Client: The target is a PucR family transcriptional regulator from Nonomuraea mesophila.

Target sequence: MLARSPDTTAALAATLDPLLARPELLTTLREYLRHGMSARATARALYVHPNTVPYRLRTIEQLLGRSLSDVTGLTDVLIALHHLDMDSAPAPAGPS

Starting nanobody, numbered sequentially: QVQLVESGGGLVQAGDSLRLSCAASGRTSGTVATAWFRQAPGKEREFVAAIKFIWERTYYADSVRGRFTISKDNAKNTVNLRMNSLKSEDTAIYYCAARDYGRRGYVERPSGLNYWGQGTQVTVSS

This is the structural model for those sequences.
């Protein structure tokens, strides 16, 4: 388990803002990850042309500045997606 | 700013189905979840269902599980609640609510949501 500060994780999650604005790209990334990172299986699951998924994946990489075929890039993206999906406990009351 | 507008409420008979829609407008790009809550007269607002957008995970109150289905329509930028096998106990004002990323708390609690619609009445007669 990687130890990261909450500020670092939140900053990484903010890099996903361009993707959150593009729901078809987010859907493509989600299904790609769910289908064993197979562009062909993803295209079938989404009912799109086989060339659509590779094109969208390249667009995603350009928007995020991360490679999805690089372990560090993929890990950063997965951590950011997980952070955006999780509930967080309410902040504790501050000391006086 | 995100504005949420509910539609699809009305008067139906027990056993009927009804479909509610929550339309979002404004700066919706940072929104990561939508939830439905309901409030019957004299009662506290209670959680009904939620969908988180990243993995499209869904959550349901026990009282509606198996009868209600929440889904997201990305083309229309709406979140829908299909309500089957309605009972008189489902009579309430139904509110949709949305969460921006960074909001703390749980989607099953009102404190976990940023924006609220004005509500739509659902009345189930026997």
């Amino acid at each position: 388990m990687l130890a990261r500060s909450p500020d670092t994780t939140a900053a990484l999650a903010a890099t996903l803002d361009p993707l959150l604005a593009r729901p078809e790209l987010l859907t493509t990334l989600r299904e790609y990850l769910r289908h064993g990172m197979s562009a062909r299986a993803t295209a079938r699951a989404l009912y799109v042309h086989p060339n659509t998924v590779p094109y969208r994946l390249r667009t995603i990489e350009q928007l995020l500045g991360r490679s999805l075929s690089d372990v560090t890039g993929l890990t950063d993206v997965l951590i950011a997606l997980h952070h955006l999906d999780m509930d967080s406990a309410p902040a504790p009351a501050g000391p006086s | 700013q995100v504005q949420l507008v509910e539609s699809g409420g009305g008067l139906v008979q027990a056993g009927d189905s009804l479909r509610l829609s929550c339309a979002a407008s404004g700066r919706t790009s940072g929104t990561v979840a939508t939830a439905w809550f309901r409030q019957a007269p004299g009662k506290e607002r209670e959680f009904v269902a939620a969908i988180k957008f990243i993995w499209e995970r869904t959550y349901y109150a026990d009282s509606v599980r198996g009868r209600f289905t929440i889904s997201k329509d990305n083309a229309k930028n709406t979140v829908n609640l299909r309500m089957n096998s309605l009972k008189s106990e489902d009579t309430a004002i139904y509110y949709c609510a949305a969460r921006d990323y960074g909001r703390r708390g749980y989607v099953e609690r009102p404190s976990g949501l940023n924006y609220w619609g004005q509500g739509t009445q659902v009345t189930v007669s026997s």

Consultant: All structures and outcomes here are computed rather than measured, and real binding may differ.

Client: Which direction does affinity move with I54V+E108D?

Consultant: Sharply downward, by prediction. Binder Ile54, in CDR2, nestles against target Leu26, Leu81, Leu84 and Asp85, and valine may underfill that largely hydrophobic patch. The CDR3 edit shortens an acid near target Asp87. No reliable complex emerges, and neither edit can be singled out.

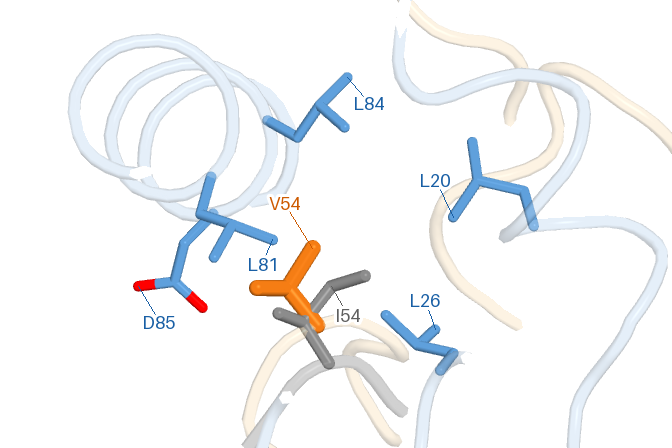
I54V near target Leu26, Leu81 and Leu84, with the old side chain gray, the new one orange and target residues blue. Throughout, dashed lines are the polar contacts of just the one model drawn; only those that persist from model to model count as bonds in the text.

Client: Categorise S29F+R104Y: affinity-enhancing, affinity-reducing or affinity-neutral.

Consultant: Strongly affinity-reducing in the prediction, with no dependable placement. Binder Ser29 in CDR1 touches target Ala21, while Arg104 in CDR3 lies along target Ser88, Pro90 and Ala91. Rigid aromatic rings may fit poorly at either site.

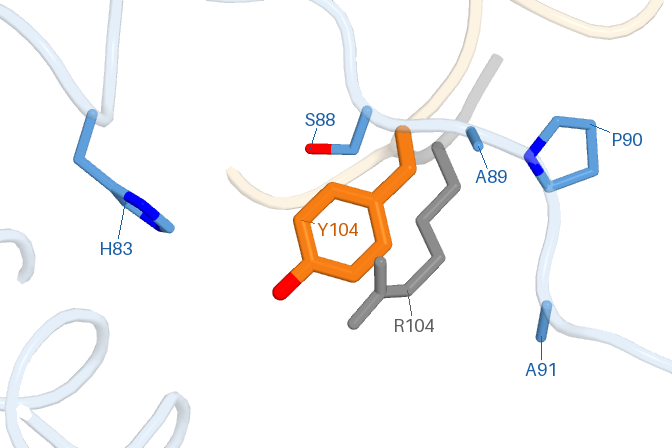
R104Y overlaid on the earlier pose, near target Ser88, Pro90 and Ala91.

Client: Say whether T31I+V32I hurts or helps binding.

Consultant: Neither, as modelled, so the start remains the working design. In CDR1, position 31 makes no lasting contact either way, and Ile32 meets target Leu20 as valine does. Framework Asn74 loses target Pro23.

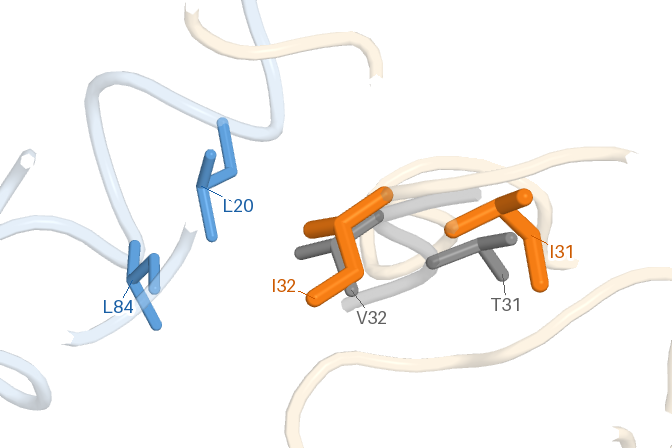
T31I+V32I with target Leu20 and Leu84.

Client: Rate S29E+R99T as a modification.

Consultant: Very harmful, most likely; the binder finds no settled position. The candidate removes the salt bridge from CDR3 Arg99 to target Asp87 and puts an acid where serine touches target Ala21. Both make the binder more negative, which may suit this acidic surface badly.

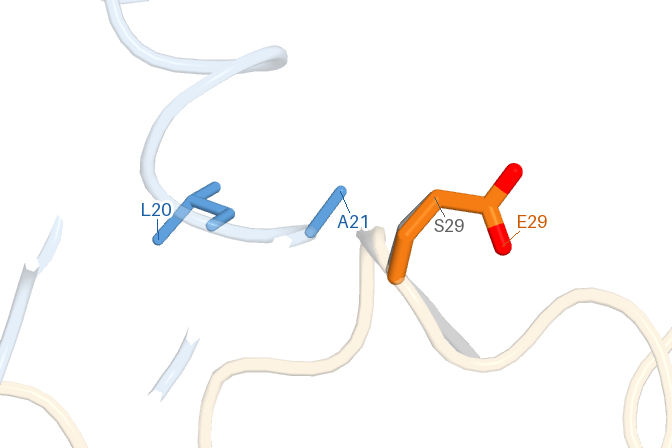
S29E overlaid on the earlier pose, near target Leu20 and Ala21.

Client: Quick check on R104L+G105Y: gain, loss or wash?

Consultant: A large predicted loss, without a convincing complex. Binder Gly105 shares a backbone hydrogen bond with target Ser88, and tyrosine may crowd that close approach. Replacing binder Arg104 could also matter.

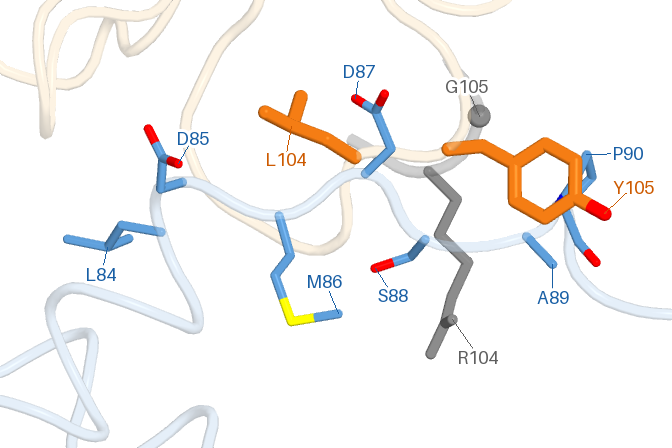
R104L+G105Y overlaid on the earlier pose, along target Leu84 to Pro90.

Client: Does V32I+Y101R make it bind better?

Consultant: Yes, predicted binding goes up, and this becomes the working design. In CDR3, Tyr101 hydrogen-bonds to target Asp17; arginine makes a salt bridge instead and rests against target Ala14 and Leu84. Binder Ile32 only grazes target Leu20 and Leu84. The charge pairing is a plausible cause, though it is not tested alone.

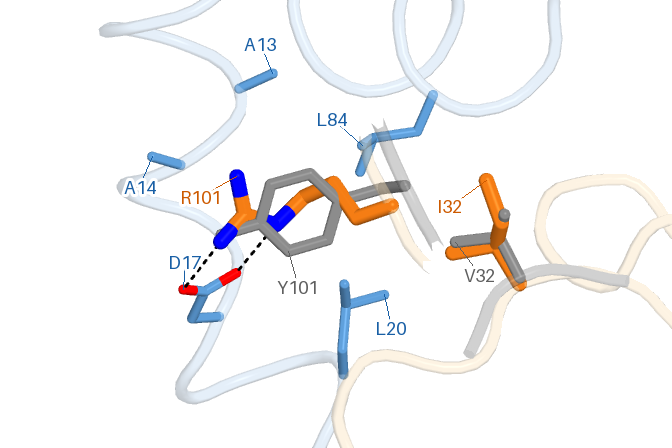
V32I+Y101R with target Ala14, Asp17, Leu20 and Leu84.

Client: Which way does affinity move with W55Q+Y106T?

Consultant: Steeply downward in the model, with no trustworthy pose. CDR2 Trp55 lies against target Arg30, Leu33, Leu81 and Asp85, and CDR3 Tyr106 against target Asp87, Ala89 and Pro90. Smaller polar side chains probably cannot replace those broad rings.

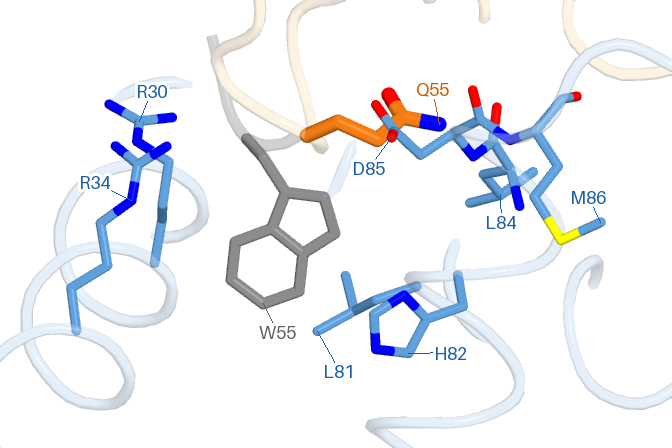
W55Q overlaid on the earlier pose, near target Arg30, Leu81 and Asp85.

Client: Is Y106F+E108M affinity-enhancing, reducing or neutral?

Consultant: Strongly reducing, as computed. The binder shifts, its Phe106 only brushes target Asp87 and Ala89, and its Arg104 leaves target Ser88. Binder Met108 removes a like charge near target Asp87 but finds no stable partner, so any relief from repulsion seems outweighed.

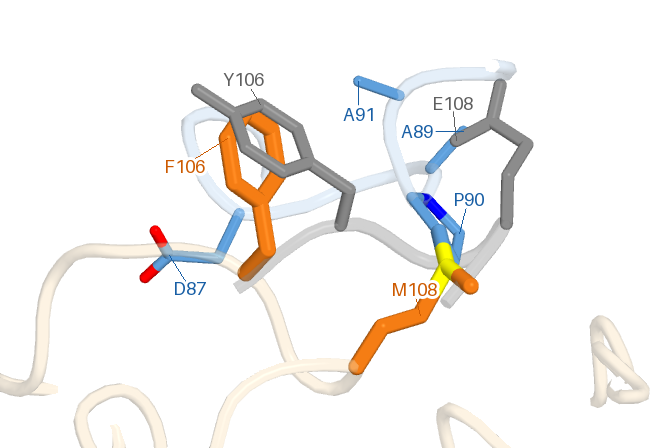
Y106F+E108M with target Asp87, Ala89 and Pro90.

Client: Does I32R+R57M hurt or help?

Consultant: It is predicted to hurt badly, leaving the placement uncertain. Binder Arg32 would bring a long, charged chain toward target Leu20 and Leu84, while CDR2 Met57 removes a positive charge near target Asp85. Both original contacts are faint, so these explanations are tentative.

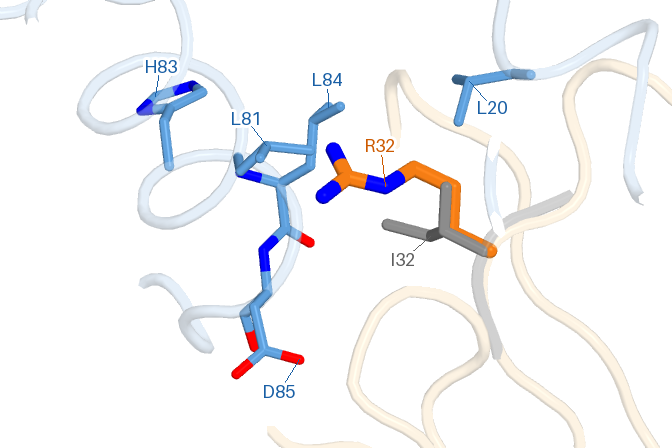
I32R overlaid on the earlier pose, near target Leu20 and Leu84.

Client: How would you rate K52G+F53Y?

Consultant: Beneficial, most likely, and it becomes the working design. In CDR2, losing Lys52 sacrifices a salt bridge to target Asp87 and a hydrogen bond to target Asp85, while Tyr53 keeps the backbone hydrogen bond to target Arg30. The binder resettles: its Ile32 gains target Asp87 and Ser88, and its Ala33 also reaches Ser88, although its Ser29, Trp55 and Arg104 give up some packing. Removing lysine's bulk may permit this new fit.

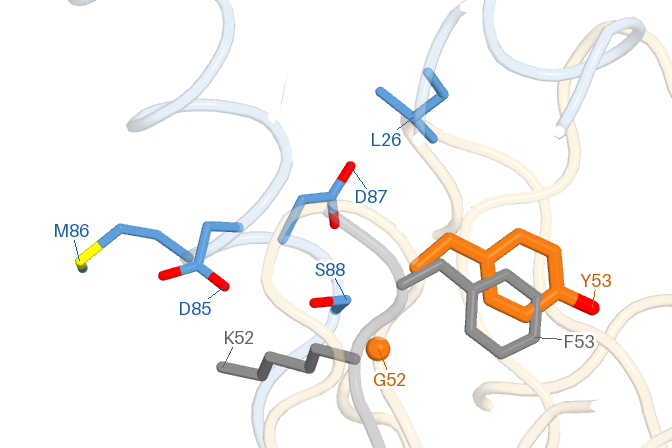
K52G+F53Y with target Asp85, Asp87 and Ser88.

Client: G30P+I32M: gain, loss or wash?

Consultant: A heavy loss is expected, with no clear docking. Binder Ile32 now sits against target Leu20, Asp87 and Ser88, where flexible methionine may fit less well. Binder Gly30 hardly meets the target, but proline could distort CDR1.

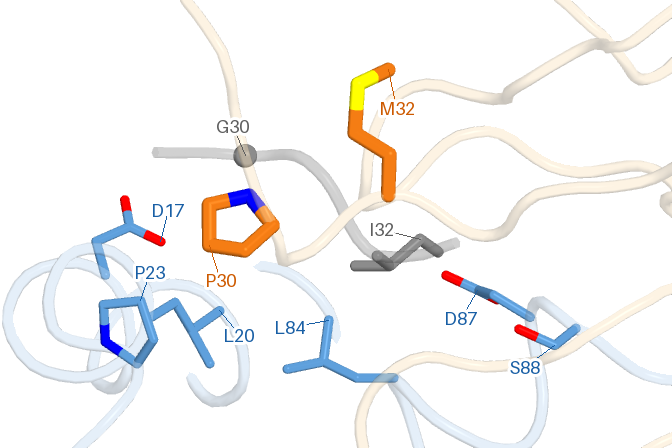
G30P+I32M with target Asp17, Leu20, Asp87 and Ser88.

Client: Does S29L+R101H improve binding?

Consultant: No, predicted binding is far worse. Binder His101 touches target Leu20, but the salt bridge to target Asp17 disappears, plausibly because histidine is shorter and mostly uncharged. The binder moves, bringing its Thr28 and Thr31 onto target Pro23, while its Ile32 loses its packing and its Leu29 has no steady partner.

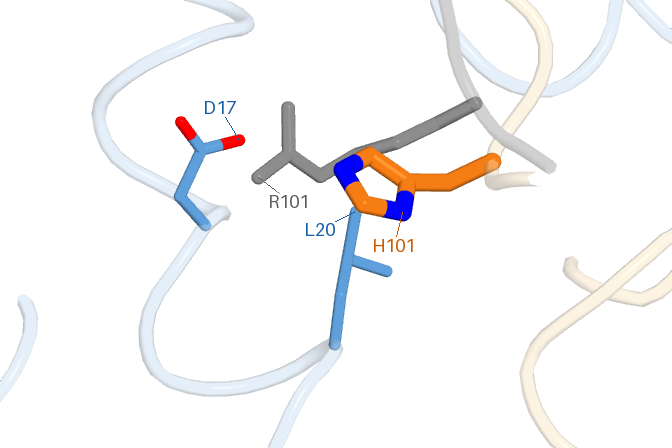
R101H with target Asp17 and Leu20, the old binder overlaid on the new pose.

Client: Where does affinity go with S29N+E108D?

Consultant: Upward, by prediction, making this the working design. Binder Asn29 settles against target Asp17, and binder Asp108 keeps glutamate's contact with target Pro90 and hydrogen bond to the Ala91 backbone. Binder Ile32 gains target Leu84 and a backbone hydrogen bond to target Ser88, while binder Ile54 and Arg101 shed some packing. Tolerance of E108D here casts suspicion on I54V earlier, though the pose has since changed.

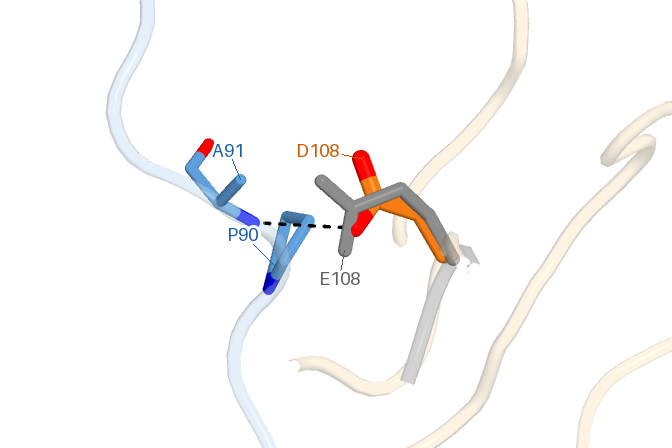
E108D with target Pro90 and Ala91.

Client: Categorise R101F+R109W: enhancing, reducing or neutral.

Consultant: Greatly affinity-reducing in the model, with no credible complex. Phenylalanine cannot reproduce the salt bridge from binder Arg101 to target Asp17. CDR3 Arg109 only skims target Ala91, but replacing it adds bulk and removes more positive charge.

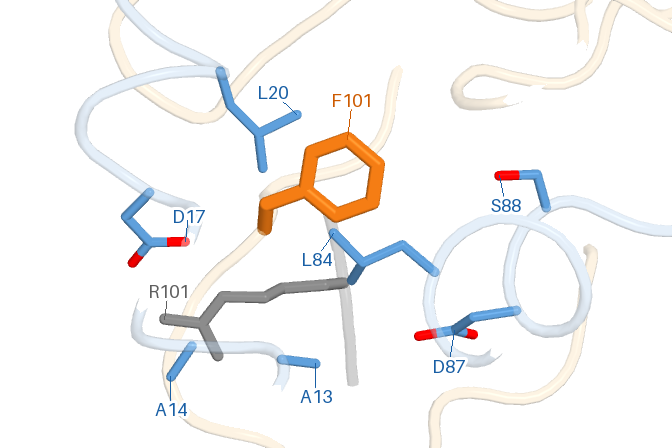
R101F overlaid on the earlier pose, near target Ala14, Asp17 and Leu84.

Client: Say whether R103Q+Y106W hurts or helps.

Consultant: Neither, as predicted, so the working design stands. Binder Trp106 covers target Pro90, Ala91 and Pro92 as tyrosine does, suggesting either ring serves. CDR3 position 103 stays at the fringe of target Asp87.

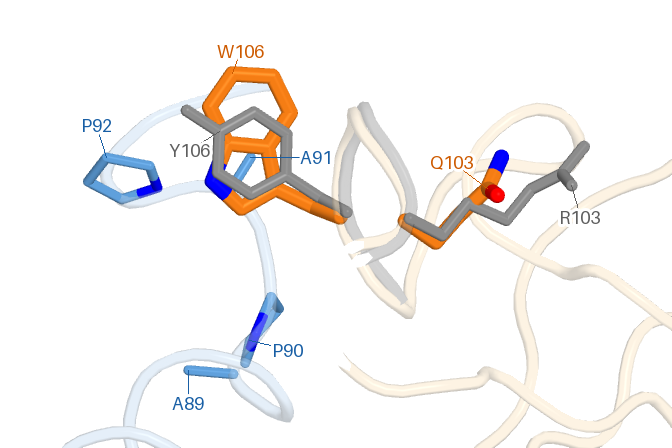
R103Q+Y106W with target Pro90, Ala91 and Pro92.

Client: Rate G30A+Y59W.

Consultant: Neutral, most likely, and it is not kept. In CDR2, Trp59 adds target Ser88 to tyrosine's contacts with Ala89 and Pro90, while binder Ala30 remains peripheral. Binder Asn29 and Arg57 lose packing against target Asp17 and Asp85 respectively, perhaps cancelling the addition.

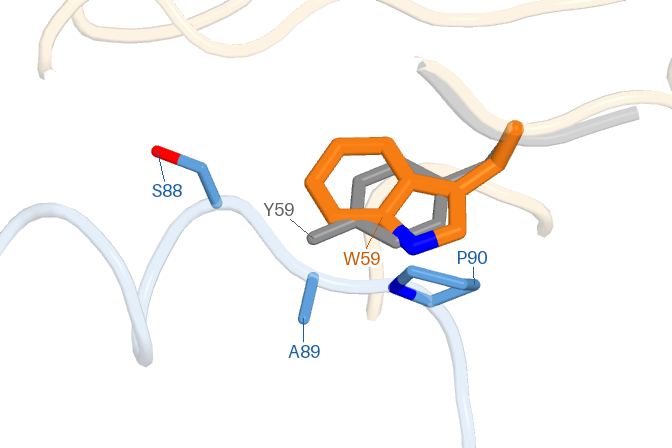
Y59W with target Ser88, Ala89 and Pro90.

Client: Quick check on T31I+V107T: gain, loss or wash?

Consultant: A predicted loss. CDR3 Val107 lies against target Ser88, Ala89 and Pro90; threonine trades that for a hydrogen bond to the Ser88 backbone, and binder Ile32 loses its own bond to that residue. Binder position 31 scarcely reaches target Leu20 either way, so lost valine packing is the likelier cause.

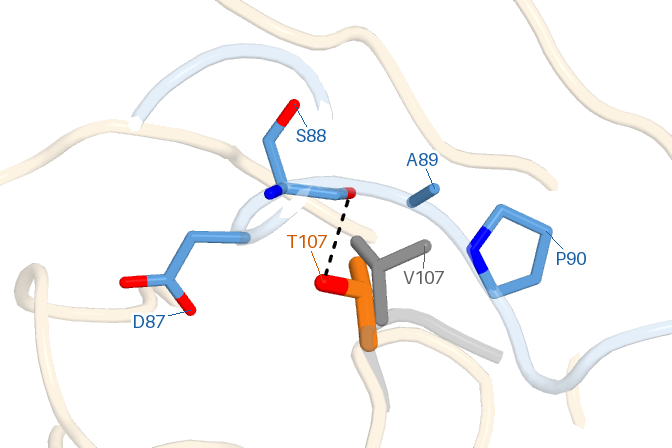
V107T with target Ser88, Ala89 and Pro90.

Client: Which design is best overall?

Consultant: The one carrying S29N+V32I+K52G+F53Y+Y101R+E108D. It is predicted to bind far better than the start, with a confidently modelled interface.

Its sequence: QVQLVESGGGLVQAGDSLRLSCAASGRTNGTIATAWFRQAPGKEREFVAAIGYIWERTYYADSVRGRFTISKDNAKNTVNLRMNSLKSEDTAIYYCAARDRGRRGYVDRPSGLNYWGQGTQVTVSS

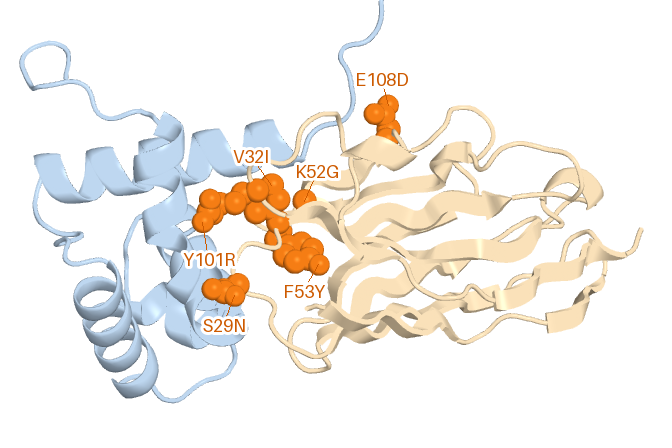
The whole final complex, with the target pale blue, the binder pale orange and side chains that differ from the start as orange spheres.

Client: What does this target want from a binder?

Consultant: The predictions favor complementary charges around a hydrophobic centre. Binder Arg101, Arg57 and Arg99 pair with target Asp17, Asp85 and Asp87 respectively, and binder Glu56 with target Arg30. Binder Ile32, Ile54 and Trp55 supply nonpolar bulk over target Leu20, Leu33, Leu81 and Leu84.

Along the target's Ala89 to Pro92 loop, they favor tyrosine or tryptophan at binder positions 59 and 106, nonpolar valine at 107 and a hydrogen-bonding aspartate at 108. The preferred fit also has glycine at binder position 52 and a small polar residue at 29.

They disfavor removing the arginines that face target aspartates, shrinking binder Ile54 or Trp55, putting long chains at 29 or 32, and making 107 polar. Because the edits come in pairs, these single-position preferences remain inferences.